A binder for this site on the DUF7344 domain-containing protein from Haladaptatus had to cover a largely helical surface where greasy side chains sit right beside charged ones. Covering hydrocarbon is generally favorable, but a charge stripped of its water needs a partner in return. All structures and changes in binding described here came from a computer model assessing predicted interfaces, and none were measured.

Target sequence: MTNSPNVSDDTTAQLDQIFDILAHNHRRHALSYLIARDDGVASITELLECVGESAPDGVTGDTDSESTKNLQLSLTHIHLPKMDAAGIIDYDTRSETAHYHETRRLEQYLALAEKIGVQG

Starting binder, a 67-residue minibinder: SSKLSAADLLIAAFRAVRNMFKRNKDDAGETSEKSIERLFKQAAPQLSDHIDPDIVEEAIEAFKELI

This is the structural model for those sequences.
Amino acid sequence: MTNSPNVSDDTTAQLDQIFDILAHNHRRHALSYLIARDDGVASITELLECVGESAPDGVTGDTDSESTKNLQLSLTHIHLPKMDAAGIIDYDTRSETAHYHETRRLEQYLALAEKIGVQG
Amino acid sequence: SSKLSAADLLIAAFRAVRNMFKRNKDDAGETSEKSIERLFKQAAPQLSDHIDPDIVEEAIEAFKELI
Repeated sequence: MTNSPNVSDDTTAQLDQIFDILAHNHRRHALSYLIARDDGVASITELLECVGESAPDGVTGDTDSESTKNLQLSLTHIHLPKMDAAGIIDYDTRSETAHYHETRRLEQYLALAEKIGVQG
Repeated sequence: SSKLSAADLLIAAFRAVRNMFKRNKDDAGETSEKSIERLFKQAAPQLSDHIDPDIVEEAIEAFKELI
């Protein structure tokens, strides 16, 4: 059986990875949405809508279609693959869905960032 | 205008304090708790000035598990 999920000595490296994932607001918003789902699953369209709402409204002259395209490209080519490579989600490009893997330490720090962001 | 939110500052502070503790192996005369509080205030003074101190204290508590 292959299964070397032992990361006792790599716990600090996992923390570095978690903080790197949380360092971008679009990734934080996508994860907050996924965590709030009963099954931890969302389509790319749902994630795009969630992350697009966090962008500043009234962006000058920018059309929804072009802004949405740029956001969709970064979400699908950068953010979701990065979270998938970290083991935080499974990103299924065939079904265009993401599935969150419960990660208690990530949720702890994300919840703090959400609390402080509400005040700010 | 900038999009550097309080949440961005908090995560950056966690990373900065963690890096300082990785460098510093010597647990000299101060308790780990005091060292964390001092470094956190140093790394993110804007959080201390404008954010609910209860949330800042909660962040410090969560960070103690990294030590």

The binder met the target mainly through helices 1 and 4. A script chose the mutations for each step, applying them to the incumbent, the best design so far. Below, mutations and position numbers refer to the binder, while numbered residue names such as Phe19 belong to the target.

Step 1 combined L10K, F14Q and R18L, and came out far behind in the prediction. On helix 1, the leucine at 10 had rested against Leu112, Ala113 and Ile116, the phenylalanine at 14 against Phe19 and Tyr109, and the arginine at 18 had paired with Asp16. No reliable pose emerged, plausibly because polar groups now faced a greasy surface.

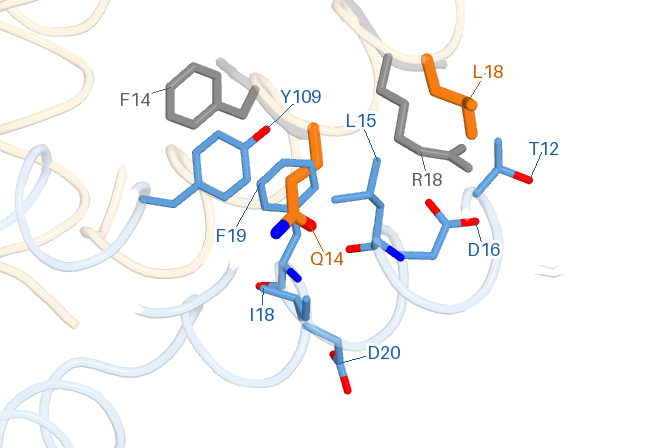
R18L and F14Q overlaid on the earlier pose near Asp16, Phe19 and Tyr109, with old side chains gray, new ones orange and target residues blue. Each close-up shows one of several predicted models, with close polar atoms joined by dashes; only those that persist from model to model count as bonds in the text.

Step 2, with A7L, E58K and A59N, fell far behind too. The alanine at 7 had touched Ala113, and on helix 4 the glutamate at 58 had paired with Lys115 while position 59 grazed Leu112. Putting lysine opposite lysine may have hurt, but the model could not place this variant.

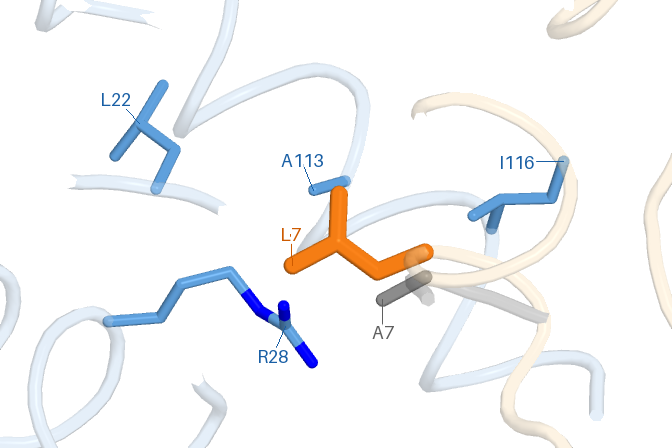
A7L overlaid on the earlier pose near Leu22, Arg28, Ala113 and Ile116.

Step 3 tried R18L, Q42E and F63L, which came out far ahead in the prediction and became the incumbent. Leucine at 18 gave up the Asp16 salt bridge and a hydrogen bond to Thr12's backbone, but kept packing there and against Phe19, and added Leu15. Leucine at 63, on helix 4, reached Tyr109, which phenylalanine had not steadily done. Position 42 stayed off the interface, while 25 picked up Asp9 and 65 gained Leu15 and Arg105. Broader hydrophobic coverage probably outweighed the lost polar bonds.

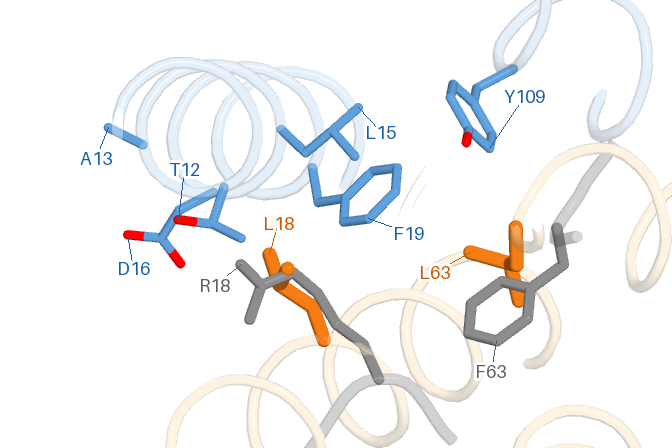
R18L and F63L beside Thr12, Leu15, Asp16, Phe19 and Tyr109.

K3L, R15Q and L63F left step 4 behind the new incumbent. Glutamine at 15, on helix 1, lost the arginine's salt bridge to Asp20, and position 3 touched nothing steadily. Phenylalanine at 63 added Phe19, but the nearby glutamate at 65 lost Leu15, Arg105 and Tyr109. Either loss could have been responsible.

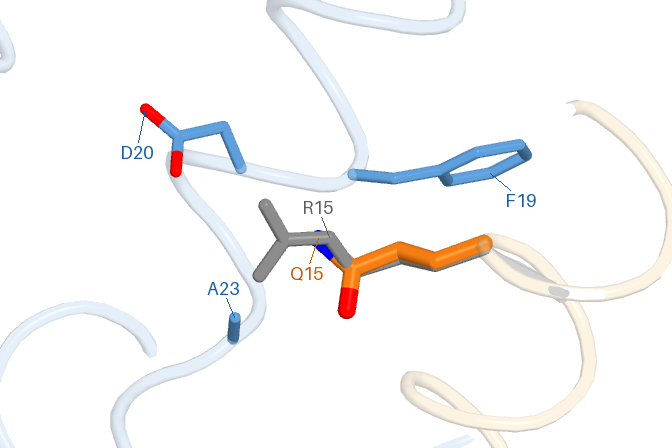
R15Q near Phe19, Asp20 and Ala23.

Step 5 introduced A6P, A7W and K25Y, all on helix 1, and also came out behind. Proline at 6 kept Ile116, and tryptophan at 7 reached beyond Ala113 to Phe19, Leu22, Tyr109 and Leu112. However, the binder shifted: position 8 lost its salt bridge to Arg28, and 10 left Leu112 and Ile116. Tyrosine at 25 also dropped Asp9. The large ring seemed to win its contacts at its neighbors' expense.

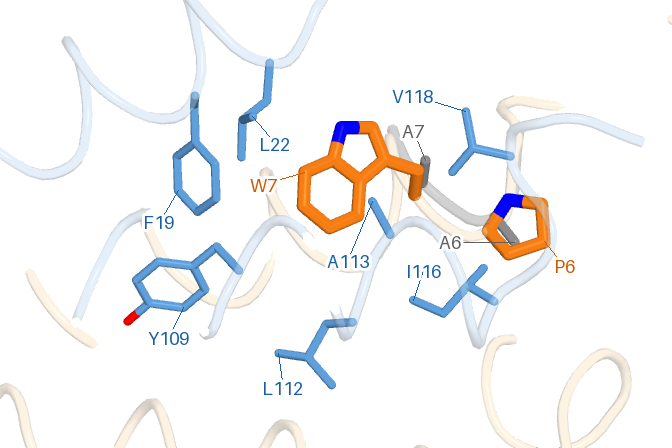
A7W and A6P near Phe19, Leu22, Tyr109, Ala113 and Ile116, with the old binder overlaid on the new pose.

With L18K, A59R and L63V, step 6 landed far behind in the prediction. No dependable complex formed. Both leucines from step 3 were gone, and a charge now sat at 59 beside Leu112. Lysine at 18 might have paired with Asp16, but that possibility did not rescue the combination.

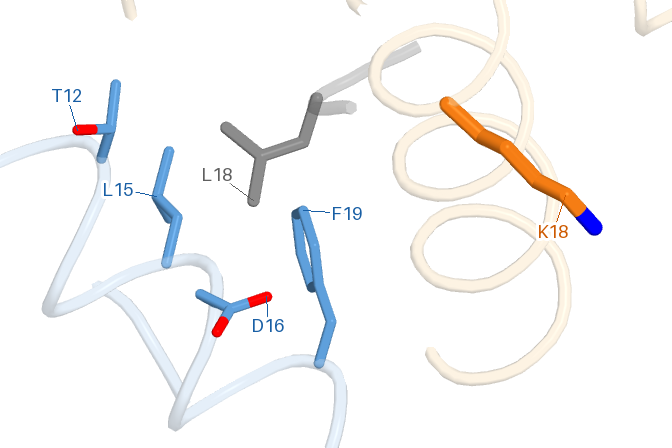
L18K overlaid on the earlier pose among Thr12, Leu15, Asp16 and Phe19.

Step 7 brought A7P, A62L and I67Q, came out ahead, and took over as incumbent. Proline at 7 kept Ala113 and added Ile116 and Gly117. Proline is often tolerated near the start of a helix, and its compact ring apparently fitted where tryptophan had been disruptive. Leucine at 62, on helix 4, retained the backbone hydrogen bond to Tyr109 and extended its packing to Gln108 and Leu112. The terminal position 67 made no lasting contact.

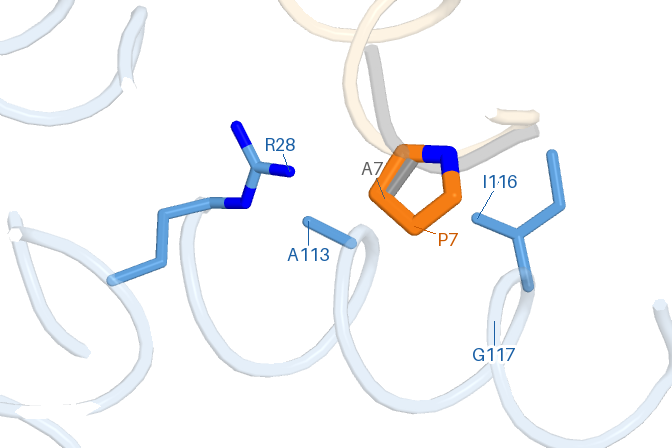
A7P beside Arg28, Ala113, Ile116 and Gly117.

The prediction put step 8, A6L with K25R and L66A, behind. Leucine at 6 still touched Ile116, and arginine at 25 kept Asp9 but lost a hydrogen bond to Ser8. Alanine at 66, on helix 4, only brushed Leu15, where leucine had packed, and position 63 came away from Phe19 and Tyr109. Trimming 66 may have loosened that end of the helix.

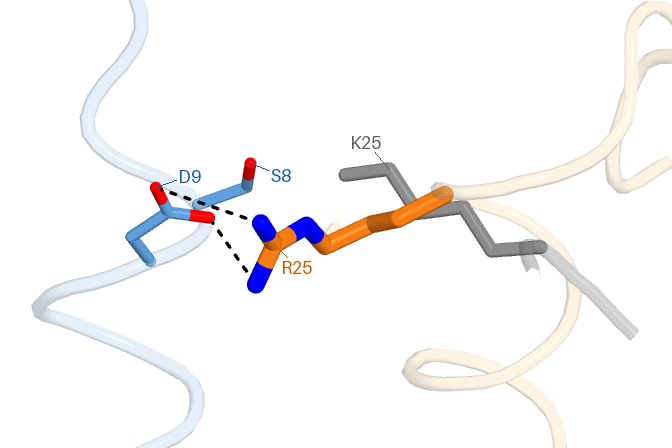
K25R next to Ser8 and Asp9.

Step 9 made A6I, F14I and L18R, and came out far behind. Positions 6 and 14 kept their partners, and arginine at 18 recovered the Asp16 salt bridge and Thr12 hydrogen bond. Meanwhile, 25 lost Ser8 and Asp9, and 11 traded Ala23 for Ala113. This agreed with step 3 in favoring leucine at 18, although losing the aromatic ring at 14 could also have mattered.

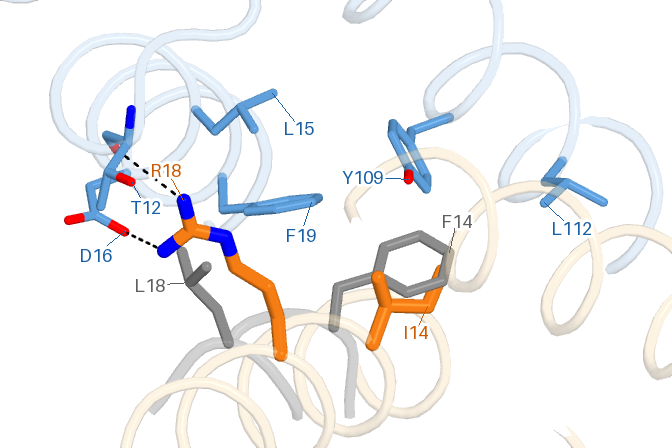
L18R and F14I among Thr12, Leu15, Asp16, Phe19 and Tyr109.

In step 10, R15K, L47F and E65Y trailed the incumbent. The shorter lysine at 15 failed to hold Asp20. Tyrosine at 65 still lay against Thr11, Leu15 and Arg105, but lacked the glutamate's salt bridge to Arg105 and hydrogen bond to Tyr109. Firmer contact with Ile116 from phenylalanine at 47, on helix 3, apparently did not compensate.

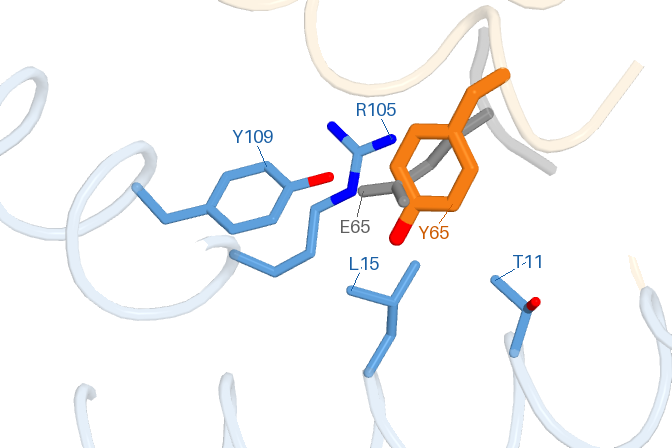
E65Y beside Thr11, Leu15, Arg105 and Tyr109.

Step 11 joined F14Y, K25R, I55R and L62R, and the prediction placed it far behind. Its pose was uncertain. The arginines on helix 4 replaced hydrocarbon that had covered Ile116, Tyr109 and Leu112, with one of them close to the positive Lys115. The new hydroxyl at 14 may also have lacked a partner.

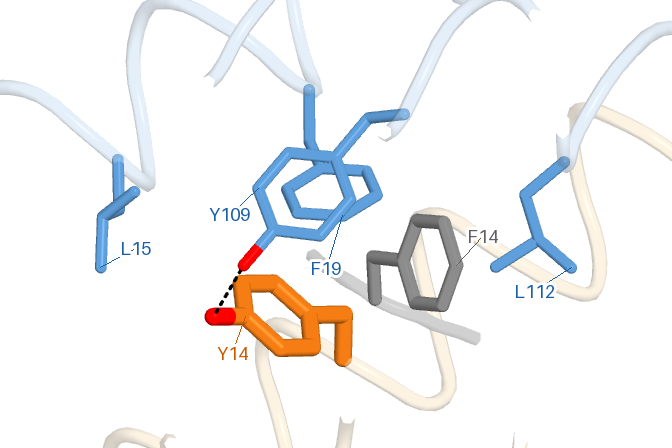
F14Y near Leu15, Phe19, Tyr109 and Leu112.

Step 12 used A6L, N24Q, K25R and D26A, and came out ahead in the prediction to become the incumbent. Positions 6 and 25 behaved as in step 8, while 24 and 26, also on helix 1, had no steady partners. Positions 50 to 52 gained contacts with Gln119, including backbone hydrogen bonds. The local contacts did not explain the gain, though alanine generally suits a helix better than aspartate. The reappearance of A6L and K25R made L66A the likeliest culprit in step 8.

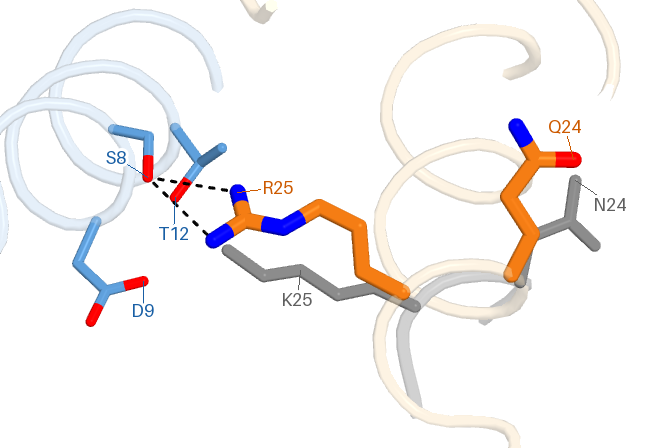
K25R and N24Q near Ser8, Asp9 and Thr12.

L10V, I11L, F14Y and I51M sent step 13 far behind. These looked conservative, yet the model found no convincing pose. The isoleucine at 11 had fitted against Phe19, Leu22 and Ala23, and positions 10 and 51, the latter in a loop, had shared Ile116. Side-chain shape probably mattered here as well as greasiness.

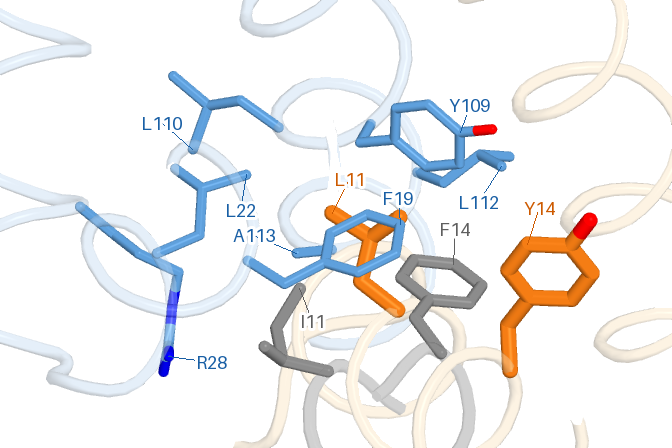
I11L and F14Y overlaid on the earlier pose near Phe19, Leu22, Tyr109 and Ala113.

Step 14, with E30P, H50R and D52P, came out about level, so the incumbent stayed. Position 30 lay in a loop with no steady target contact. Positions 50 to 52 all let go of Gln119, and contact with Leu112 passed from 62 to 55. The Gln119 contacts therefore seemed to be worth little.

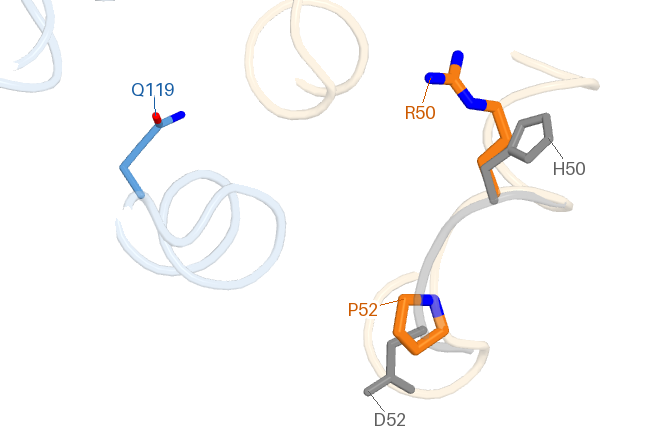
H50R and D52P near Gln119.

F21I, T31V and E33P made step 15 another near tie, and were not kept. The phenylalanine at 21, on helix 1, had only skimmed Thr12, and loop positions 31 and 33 had no lasting partners, so little was at stake.

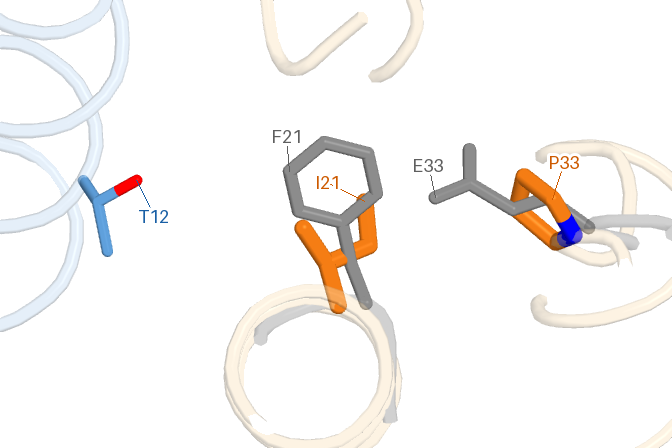
F21I and E33P, with Thr12 drawn on the target.

Step 16 combined P7A, D52P and L63F, and came out behind in the prediction. Alanine at 7 kept Ala113 but lost Ile116 and Gly117. Phenylalanine at 63 had the same partners as leucine, though 62 lost its hydrogen bond to Tyr109. The Gln119 contacts vanished again, but step 14 had tolerated that, which pointed toward the reversions at 7 and 63.

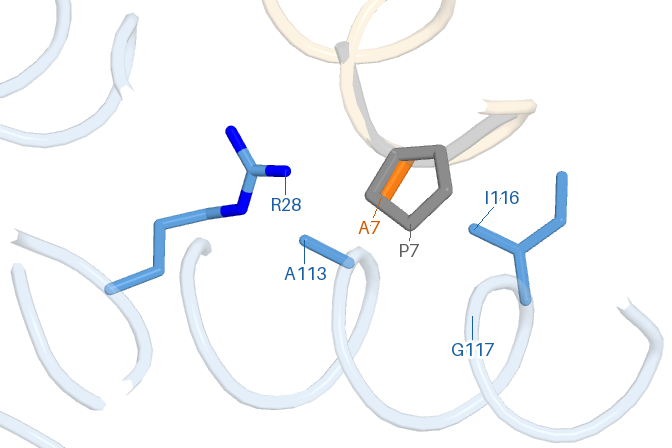
P7A beside Arg28, Ala113, Ile116 and Gly117.

For step 17, P7K, D52R and L63I came out far behind. Without a trustworthy pose, the cause was open. Lysine at 7 brought a long cation into proline's snug spot near Arg28, and isoleucine at 63 branched closer to the backbone than the leucine that had met Phe19 and Tyr109.

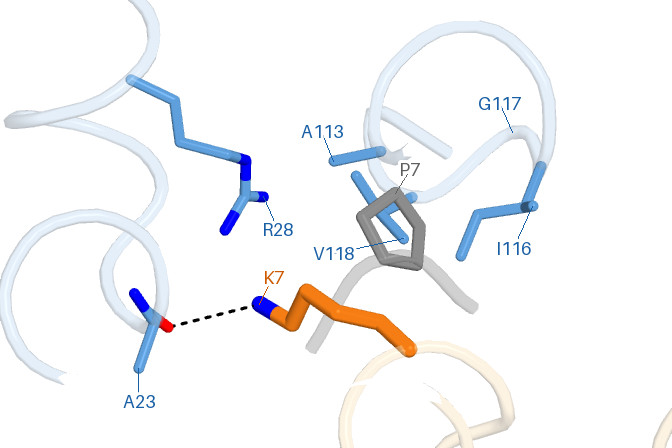
P7K near Ala23, Arg28, Ala113, Ile116 and Gly117.

Step 18 tested R25L, I51V and L62V, and finished far behind in the prediction. The model did not settle on a complex. Leucine at 25 could not pair with Asp9, and the shorter valines may have fallen short of Ile116 from 51, and of Gln108 and Leu112 from 62.

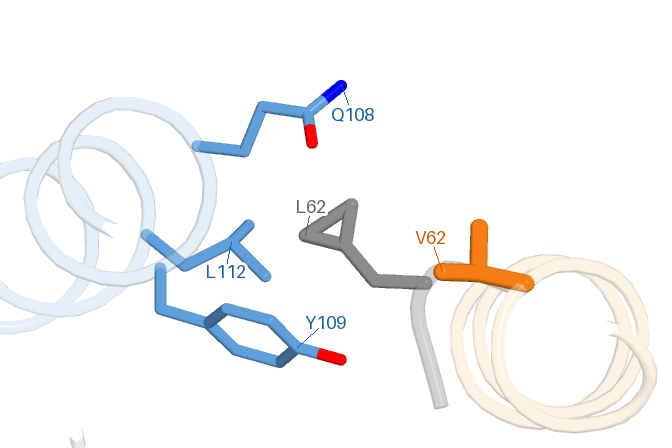
L62V overlaid on the earlier pose near Gln108, Tyr109 and Leu112.

L10N, F14V and L18V put step 19 far behind as well, with no credible pose. Asparagine placed a polar amide where leucine had met Leu112 and Ile116, and the valines offered less surface to the patch around Phe19. Valine is also a comparatively poor helix former.

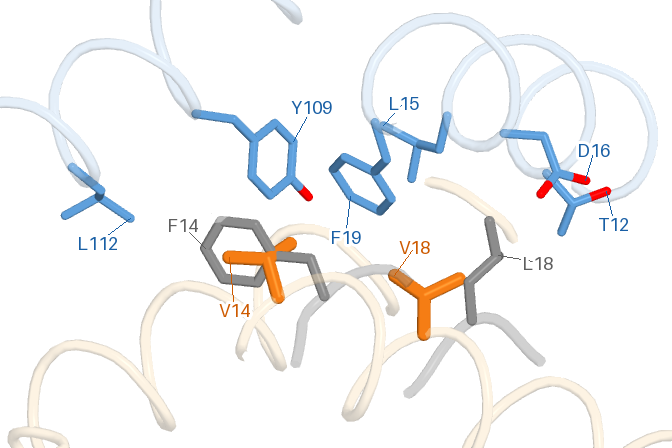
L18V and F14V overlaid on the earlier pose near Leu15, Asp16, Phe19 and Tyr109.

The best design overall was the one from step 12, which carried the mutations of steps 3, 7 and 12. It came out far ahead of the start in the prediction, with a confidently modelled interface.

Final sequence: SSKLSLPDLLIAAFRAVLNMFKRQRADAGETSEKSIERLFKEAAPQLSDHIDPDIVEEAIELLKELQ

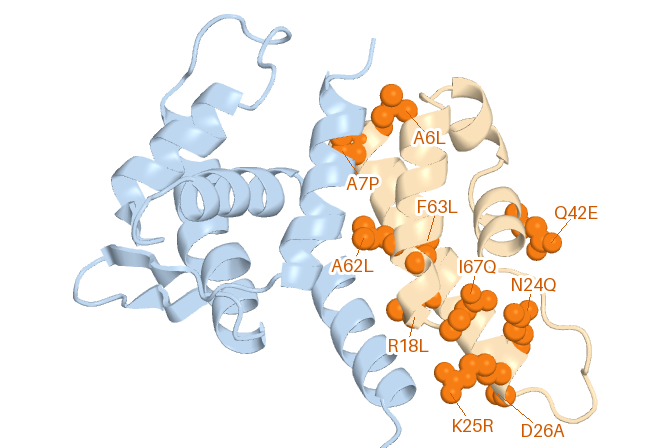
The final complex, with the target pale blue, the binder pale orange and side chains that differ from the start as orange spheres.

Since mutations always came in groups, the preferences at individual positions remained inferences. The predictions favored a continuous hydrophobic face over Leu15, Phe19, Tyr109, Leu112 and Ile116. Helix 1 supplied a compact proline at 7, leucine at 10, isoleucine at 11, phenylalanine at 14 and leucine at 18. Helix 4 added isoleucine at 55 and leucines at 62, 63 and 66.

Around that face, the favored designs kept complementary charges: aspartate at 8 for Arg28, arginine at 15 for Asp20, lysine at 22 for Asp16, lysine or arginine at 25 for Asp9, and glutamates at 58 and 65 for Lys115 and Arg105. Contacts with Gln119 appeared optional. The predictions argued against charged or polar groups within the hydrophobic face, shortening its side chains, adding great bulk at 7, and giving up the salt bridges at its rim.